# A nanobody against an HxlR-type helix-turn-helix protein

The surface that the nanobody covered on this HTH hxlR-type domain-containing protein was mostly helical. One side offered small, largely nonpolar side chains, while the other carried charged residues and a tryptophan on a neighbouring loop. Nothing here was measured: every structure and every effect on binding is a prediction.

Target sequence: MKWGTYPEVSMQVTICPERAVMEHVTSKWGVLVLQALVDGASWRFSDLRRELAVVSEKMLTQTLRTLERDGFVHREVHPVIPPHVEYSLTPLGKGAASHLVALASWIGANQPEVTEAQERYDRS

Starting nanobody: EVQLVESGGGLVQAGGSLRLSCVASGIPSRNGLKAWYRQPPGNERDWVATIVGSITIYADSVKGRFTVSRDNAKNTLYLQMNSLEPEDTATYYCWDQPHGIWGQGTLVTVSS

A model of the two together, with the target as the first chain:
């Protein structure tokens, strides 16, 4: 095996798996779902809908499915009567959520400088 | 419809402590991102602290002195401010990310 031979890495320039995951976790609803679940809480679908305010059932379903497929969200079916489903973060999902919280805070801390730069740009 | 109202501001001596409250009305997010910002007189609004779930993050200038917390039963976000300095003088605002709303602010004045 030779460490200079990674054709799959070269072939992935067009469709990068990391880019797809980045798009999932940085989407509007992806960010909000990951943040809502960040503390390890388990939530029913309806509780998440209420928590996220104004999210449609379709958008939340699609977001949860995508994040579950990525391995960030755990979906658990409780075999009781009536049965119910809860959502929580996996350890991997907690990692992603923590970085998103840090990014949101950094943006907040730098909001005045960003605004000044935007105004400068718009005047030039 | 969610509205935020800050309170607990006032005049305090340097080295003192103050606790700010931000009470939400309506159906607020319980675990979503919430933050405190402050606007010093004549300056722009600066980020102070963020809470998401139980995760807290602080601006370097307030680390070790300020603590953000919340009481979901009272729909209230708190900012405990200790070891206050004159540079902490500002109008303090709370922010709720899921609803995209700000409170009206509460003034804190720290005298030397």
């Amino acid at each position: 095996m030779k460490w200079g031979t990674y054709p799959e890495v070269s072939m992935q320039v067009t469709i990068c798996p990391e880019r797809a995951v980045m798009e999932h976790v940085t989407s509007k609803w992806g960010v909000l779902v990951l943040q809502a679940l960040v503390d390890g809480a388990s939530w029913r679908f309806s509780d998440l809908r209420r928590e996220l305010a104004v999210v449609s059932e379709k958008m939340l379903t699609q977001t949860l499915r995508t994040l579950e497929r990525d391995g960030f969200v755990h979906r658990e079916v409780h075999p009781v009567i009536p049965p119910h489903v809860e959502y929580s973060l996996t350890p991997l999902g907690k990692g992603a959520a923590s970085h998103l919280v840090a990014l949101a805070s950094w943006i907040g801390a730098n909001q005045p400088e960003v605004t000044e730069a935007q105004e400068r740009y718009d005047r030039s | 419809e969610v509205q935020l109202v800050e309170s607990g501001g006032g005049l305090v001596q340097a080295g003192g402590s103050l606790r700010l409250s931000c009470v939400a009305s309506g159906i607020p997010s319980r675990n979503g991102l919430k933050a405190w910002y402050r606007q010093p007189p004549g300056n722009e609004r600066d980020w102070v602290a963020t809470i998401v779930g139980s995760i807290t993050i602080y601006a370097d200038s307030v680390k070790g002195r300020f603590t953000v917390s919340r009481d979901n039963a009272k729909n209230t976000l708190y900012l405990q401010m200790n070891s206050l300095e004159p540079e902490d003088t500002a109008t303090y605002y709370c922010w709720d990310q899921p609803h995209g709303i700000w409170g009206q602010g509460t003034l804190v004045t720290v005298s030397s």

Numbering runs sequentially along each chain and follows no antibody scheme. At the start, the nanobody's CDR1 lay around the target's Glu51, CDR2 reached from the target's Asp39 to its Val101 and Ser105, and CDR3 met its Ala53. All mutations were in the nanobody, and each mutant was built on and compared with the working design, the best one up to that point.

## The three CDRs against the target's helices

Leu33Phe/Ser54Asp changed a CDR1 leucine that grazed the target's Gln35 and Ala104, and a CDR2 serine hydrogen-bonded to the target's Asp39. The mutant came out behind in the prediction and was dropped. It had no reliable placement on the target. An aspartate beside Asp39 could have been repelled, or the phenyl ring could have been too large.

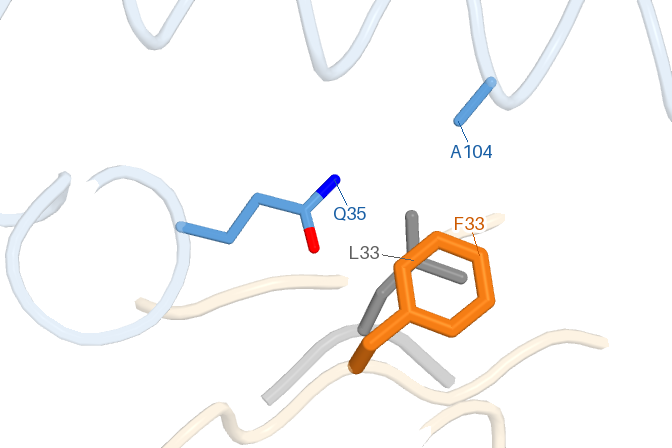
Leu33Phe is laid onto the earlier design's pose near the target's Gln35 and Ala104, with the old side chain gray, the new one orange and target residues blue. In every panel, a dashed line is a polar contact in that particular model; the discussion ignores those that don't recur across predictions.

Thr50His/Ile55Met altered two CDR2 residues: the threonine hydrogen-bonded to the target's Ser105, and the isoleucine rested on its Val38. Computed binding stayed about level, and the working design was kept. His50 still bonded to Ser105 and also touched the target's Ala104, while Met55 extended to the target's Ser98 and Val101. The framework's Glu44 lost the target's Pro112. This face apparently had room for larger side chains without rewarding them overall.

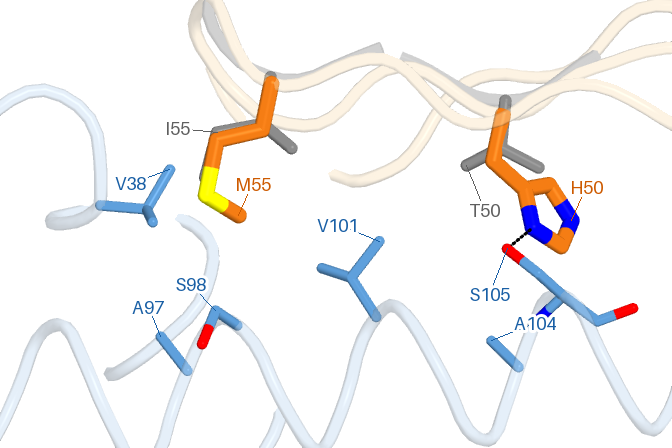
Thr50His and Ile55Met are shown with the target's Val38, Ser98, Val101, Ala104 and Ser105.

In Ser29Ala/Gln97Arg, the CDR1 serine had been hydrogen-bonded to the target's Glu51, and the CDR3 glutamine had lightly touched its Leu32 and Gln35. The result was a predicted loss, and neither mutation was kept. The modelled complex was uncertain. Alanine lacks the hydroxyl that suits a carboxylate, though the long, charged arginine may also have contributed.

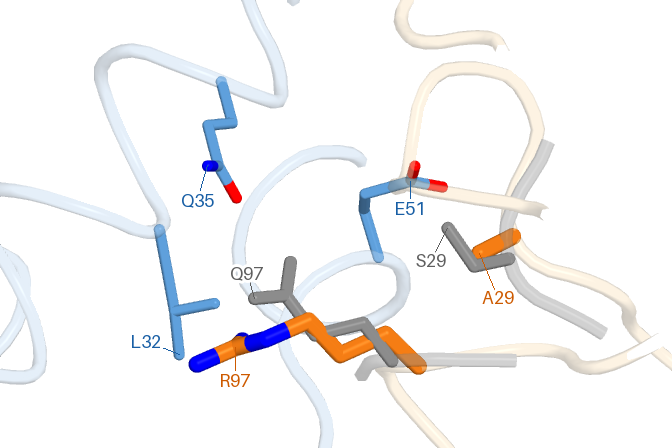
Ser29Ala and Gln97Arg appear beside the target's Leu32, Gln35 and Glu51.

Asn31Phe/Gly53His replaced a CDR1 asparagine that bonded to the backbone of the target's Ala36, lay against its Trp43 and held its Glu51 through the main chain. The glycine, in CDR2, skimmed the target's Val38 and Asp39. This mutant ranked lower and was set aside. With no dependable binding geometry, the cause remained open: a polar amide was gone, and two rings had to be accommodated.

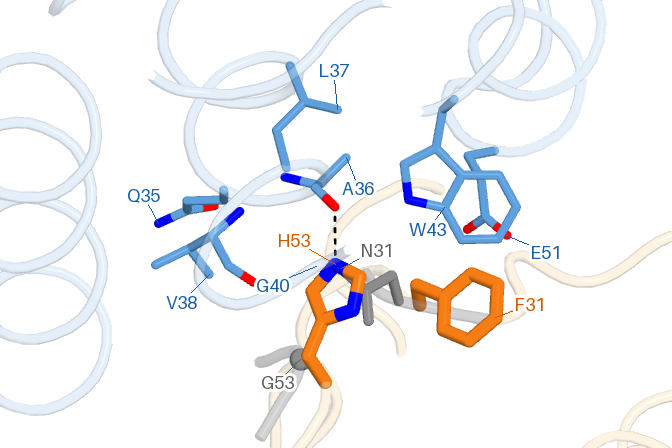
Asn31Phe and Gly53His are shown among the target's Gln35, Ala36, Val38, Trp43 and Glu51.

Val52Ser/His99Arg changed a CDR2 valine nestled against the target's Gln35, Val38 and Val101, and a CDR3 histidine resting on its Ala53. Computed binding went up, and the mutant became the working design. Ser52 hydrogen-bonded to the backbone of Gln35 and still touched Val101. Arg99 kept Ala53 and bonded to the backbone of the target's Arg50 and Glu51. The nanobody's Leu33 and Ile55 also settled against Val101, although its Asn31 lost some contact with the target's Ala36. Both new side chains could donate hydrogen bonds to backbone carbonyls, a plausible source of the gain, but neither was tested alone.

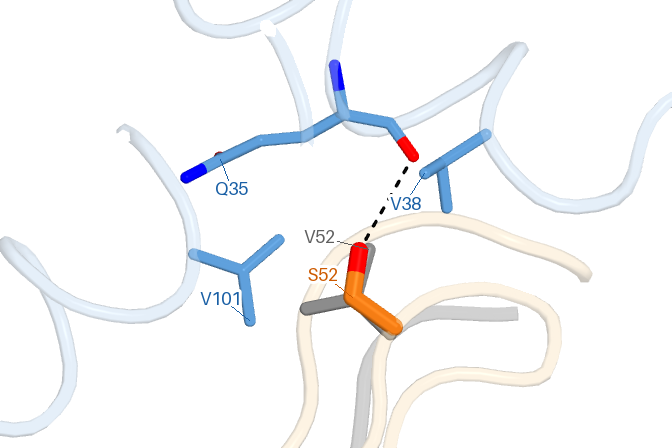
Val52Ser is shown with the target's Gln35, Val38 and Val101.

## CDR1 and the tip of CDR2

Ile27Leu/Pro28Met altered CDR1 where the isoleucine leaned on the target's Arg50 and the proline brushed its Glu51. The pair came out behind in the prediction and was discarded. Leu27 only grazed Arg50, Met28 found no lasting partner, and the nanobody's Ser29 lost its hydrogen bond to Glu51. Removing the rigid proline may have loosened the loop.

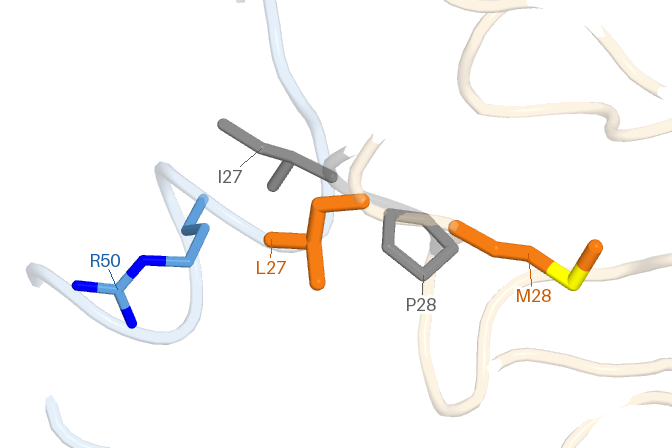
Ile27Leu and Pro28Met appear next to the target's Arg50.

Gly53Asn added a side chain to the CDR2 position that skimmed the target's Val38 and Asp39. A large predicted loss followed, so the glycine stayed. The mutant could not be placed with confidence. Glycine permits unusual backbone angles, and with serine as its neighbour, asparagine may have favored a turn that fitted poorly.

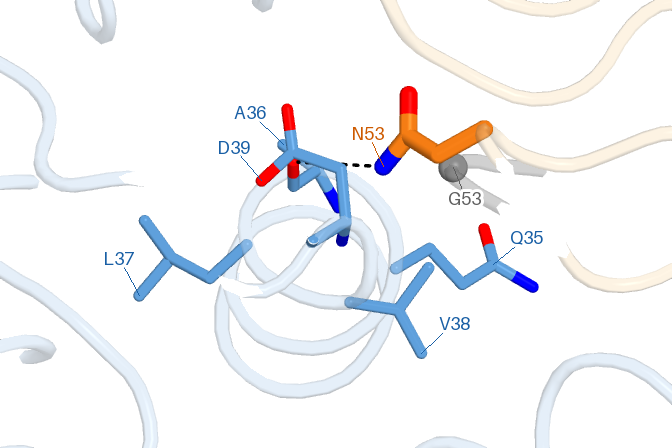
Gly53Asn is shown beside the target's stretch from Gln35 to Asp39.

Gly32His changed a CDR1 residue whose backbone hydrogen-bonded to the target's Glu51. It ranked far lower and was not kept. No trustworthy complex emerged. A main chain this close to the target probably left little room for a ring, or needed glycine's flexibility.

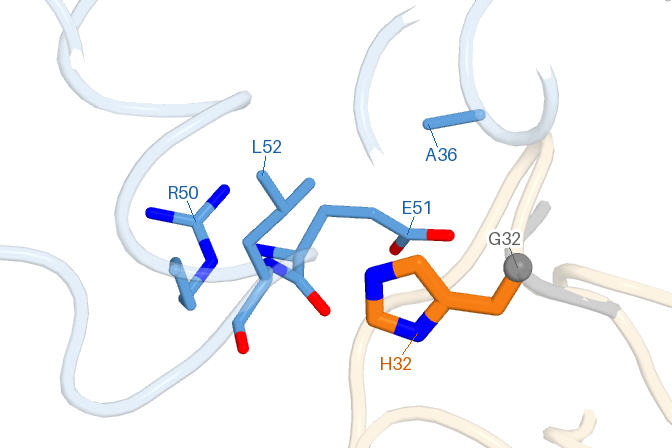
Gly32His is laid onto the earlier design's pose among the target's Ala36, Arg50, Glu51 and Leu52.

Ile27Ala/Arg30Met trimmed the isoleucine lying against the target's Arg50 and replaced a CDR1 arginine that sat near that same positive charge while bonding to the target's Glu51 through its backbone. The prediction was essentially unchanged, as was the working design. Neither new residue held a steady contact, and the nanobody's Gly32 lost its bond to Glu51, but its Pro28 moved against Arg50. That contact and relief of charge repulsion may have offset the losses.

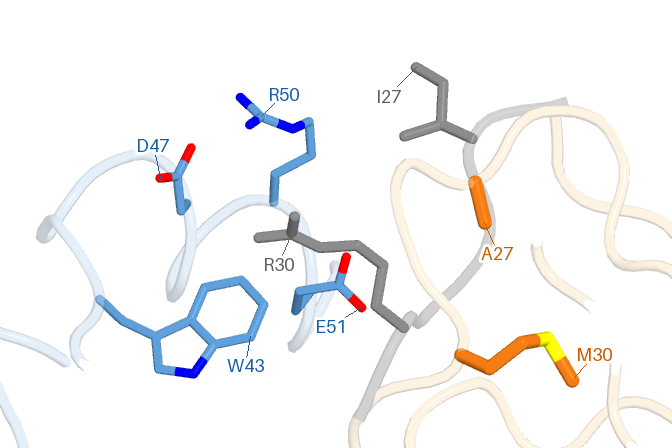
Ile27Ala and Arg30Met are shown with the target's Trp43, Asp47, Arg50 and Glu51.

Gly32His/Ser54His changed the glycine bonded to the target's Glu51 along with the CDR2 serine, which by now only brushed the target's Asp39. Computed binding fell sharply, and the mutant was dropped. Its position on the target was unresolved. Gly32His alone had produced a large predicted loss, so little could be learned about His54.

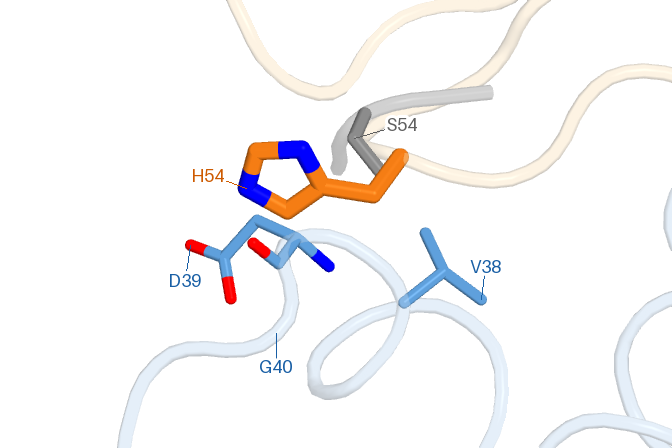
Ser54His appears beside the target's Val38, Asp39 and Gly40.

Arg30Phe put an aromatic ring in place of the arginine that lay near the target's Arg50 and bonded to its Glu51. This mutant ranked lower, and the arginine stayed. Phe30 made only glancing contact with Glu51. The nanobody's Pro28 reached Arg50, but its Ile27 lost that residue and its Leu33 lost the target's Gln35. Removing the like charge was evidently not enough, and a rigid ring may have disturbed the loop more than flexible methionine had.

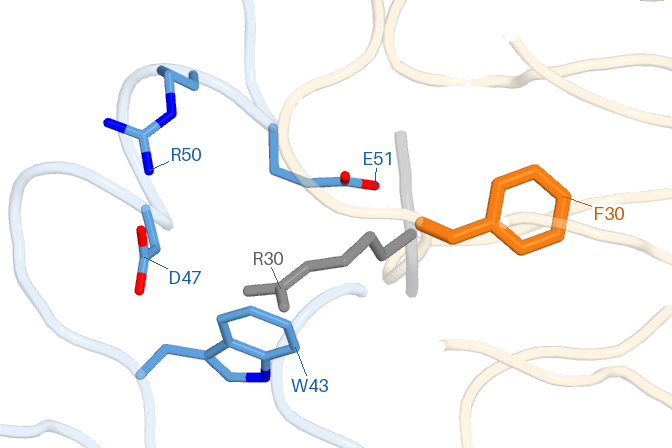
Arg30Phe is shown among the target's Trp43, Asp47, Arg50 and Glu51.

Gly53Asn/Ser54Pro changed adjacent CDR2 residues, both in light contact with the target's Asp39 and the glycine also with its Val38. The mutant came out far ahead in the prediction and became the working design. Asn53 formed a backbone-to-backbone hydrogen bond with Asp39, while Pro54 merely skimmed the surface. In CDR1, Arg30 gained a salt bridge to the target's Asp47 and a bond to the backbone of its Ser42, although Gln97 in CDR3 lost a bond to the target's Gln35. Since Gly53Asn alone had been a large predicted loss, proline made the difference in that setting, perhaps by fixing the turn in a shape that suited asparagine. Proline was not tested alone.

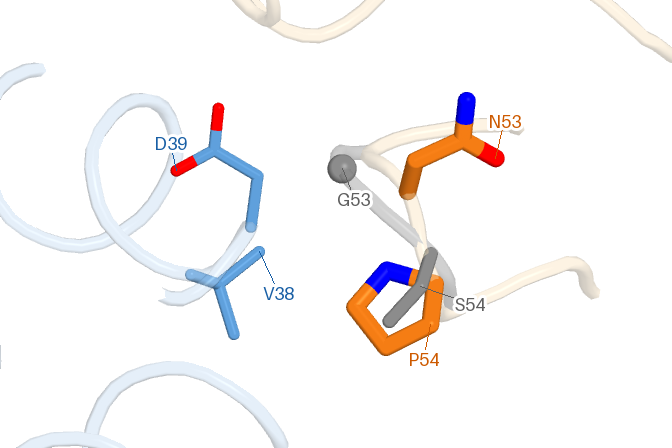
Gly53Asn and Ser54Pro appear with the target's Val38 and Asp39.

## The helical face and the polar patch beside it

Ile57Phe enlarged a CDR2 residue lying across the target's Val101, Ala102 and Ser105. It ranked about the same, and isoleucine was retained. Phe57 touched the same residues, suggesting a shallow patch that either hydrophobic side chain could cover.

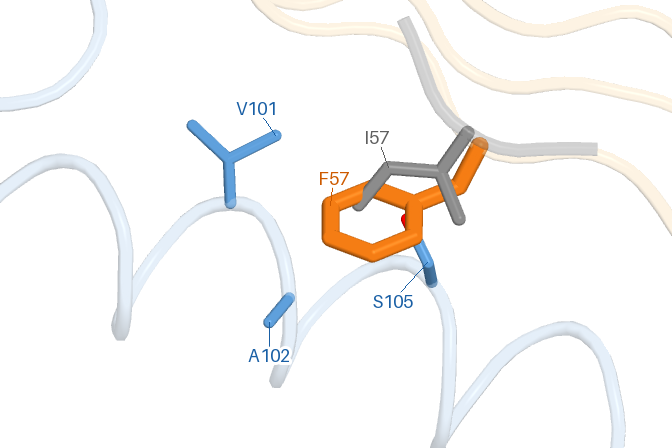
Ile57Phe is shown against the target's Val101, Ala102 and Ser105.

Ser29Lys/Gly32Ala replaced two CDR1 residues that both hydrogen-bonded to the target's Glu51. The predicted loss was large, and the working design stood. No convincing arrangement was found. Lysine complements glutamate in charge but may have been too long to replace a short hydroxyl, and even a methyl group at position 32 could have crowded the site.

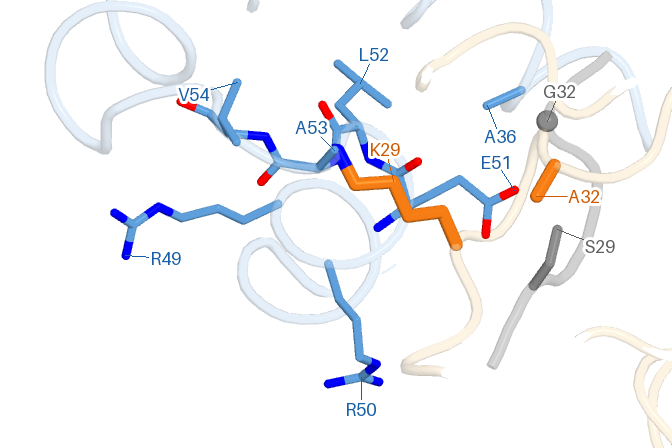
Ser29Lys and Gly32Ala are laid onto the earlier design's pose near the target's Ala36, Arg50, Glu51 and Leu52.

Ser29Ala/Pro54Tyr removed the CDR1 hydroxyl bonded to the target's Glu51 and the CDR2 proline beside its Val38 and Asp39. Computed binding went down steeply, and both original residues stayed. The model could not settle the mutant on the target. Losing the hydrogen bond, releasing the turn next to the nanobody's Asn53, or both could account for this.

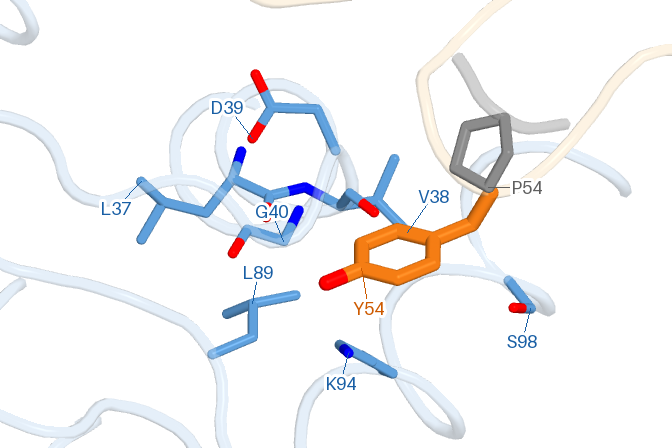
Pro54Tyr is laid onto the earlier design's pose near the target's Val38, Asp39, Lys94 and Ser98.

Arg30Asn/Leu33Tyr changed two CDR1 residues. The arginine now engaged the target's Ser42, Trp43, Asp47 and Glu51, and the leucine sat against its Gln35 and Val101. The mutant ranked far lower and was discarded. Its modelled placement was unreliable. Asparagine could not supply the salt bridge, and tyrosine may have overfilled the leucine's space.

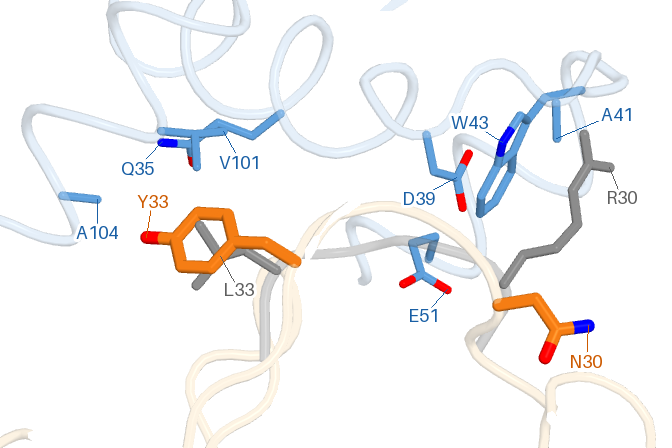
Arg30Asn and Leu33Tyr are shown with the target's Gln35, Asp39, Trp43, Glu51 and Val101.

Pro98Val altered a CDR3 residue that lightly touched the target's Leu32, Glu51 and Leu52. It gave a predicted gain and became the working design. Val98 pressed against Leu52, and the nanobody's Gln97 regained its hydrogen bond to the target's Gln35, while its Arg99 lost the bond to the backbone of the target's Arg50. The branched side chain probably met the leucine better, and a freer backbone may have helped the neighbouring glutamine.

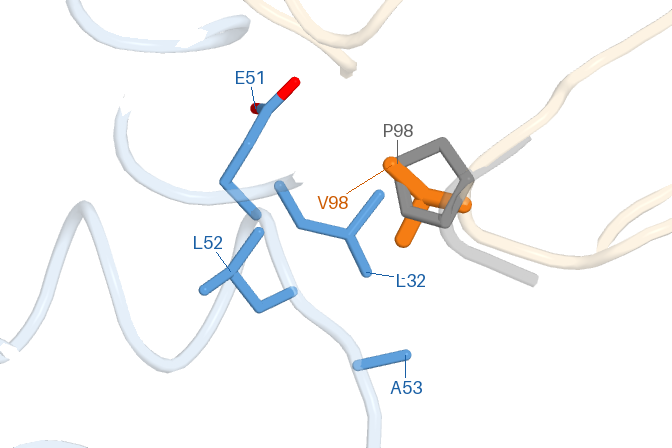
Pro98Val appears among the target's Leu32, Glu51, Leu52 and Ala53.

## The whole interface

The best design overall carried Val52Ser, Gly53Asn, Ser54Pro, Pro98Val and His99Arg. It ranked far higher than the starting nanobody in predicted binding, with a confidently modelled interface.

Final nanobody: EVQLVESGGGLVQAGGSLRLSCVASGIPSRNGLKAWYRQPPGNERDWVATISNPITIYADSVKGRFTVSRDNAKNTLYLQMNSLEPEDTATYYCWDQVRGIWGQGTLVTVSS

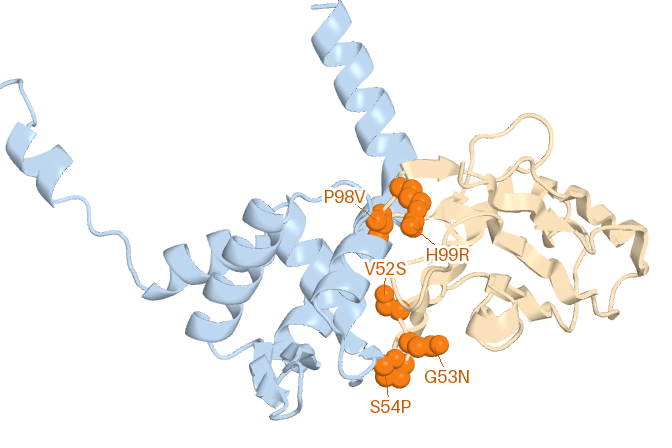
The whole final complex is shown with the target pale blue, the nanobody pale orange and the side chains that differ from the start as orange spheres.

The predictions favored a CDR1 wrapped around the target's Glu51, with a small hydroxyl at Ser29, backbone bonds from Arg30, Asn31 and Gly32, and no side chain at position 32. Arg30 suited the nearby acidic residues, and in the final model its salt bridge went to the target's Asp39 instead of Asp47. In CDR2, Asn53 was favored when paired with Pro54, its backbone meeting that of Asp39.

Hydrophobic side chains of moderate size suited the nonpolar surface: the nanobody's Leu33, Ile55 and Ile57 around the target's Val101, and its Val98 against the target's Leu52. The framework's Tyr37 and Trp47 covered the target's Gly108, while Thr50 and Gln97 bonded to the target's Ser105 and Gln35, respectively. Ser52 and Arg99 were favored as a pair, though neither stood out among the final contacts.

Larger residues at nanobody positions 50, 55 and 57 brought no predicted benefit. The predictions argued against rings at positions 30 and 32, and against Asn53 without its proline. Less directly, since these mutations came only in pairs, they also discouraged replacing Ser29 or placing aromatic residues at positions 31 and 33.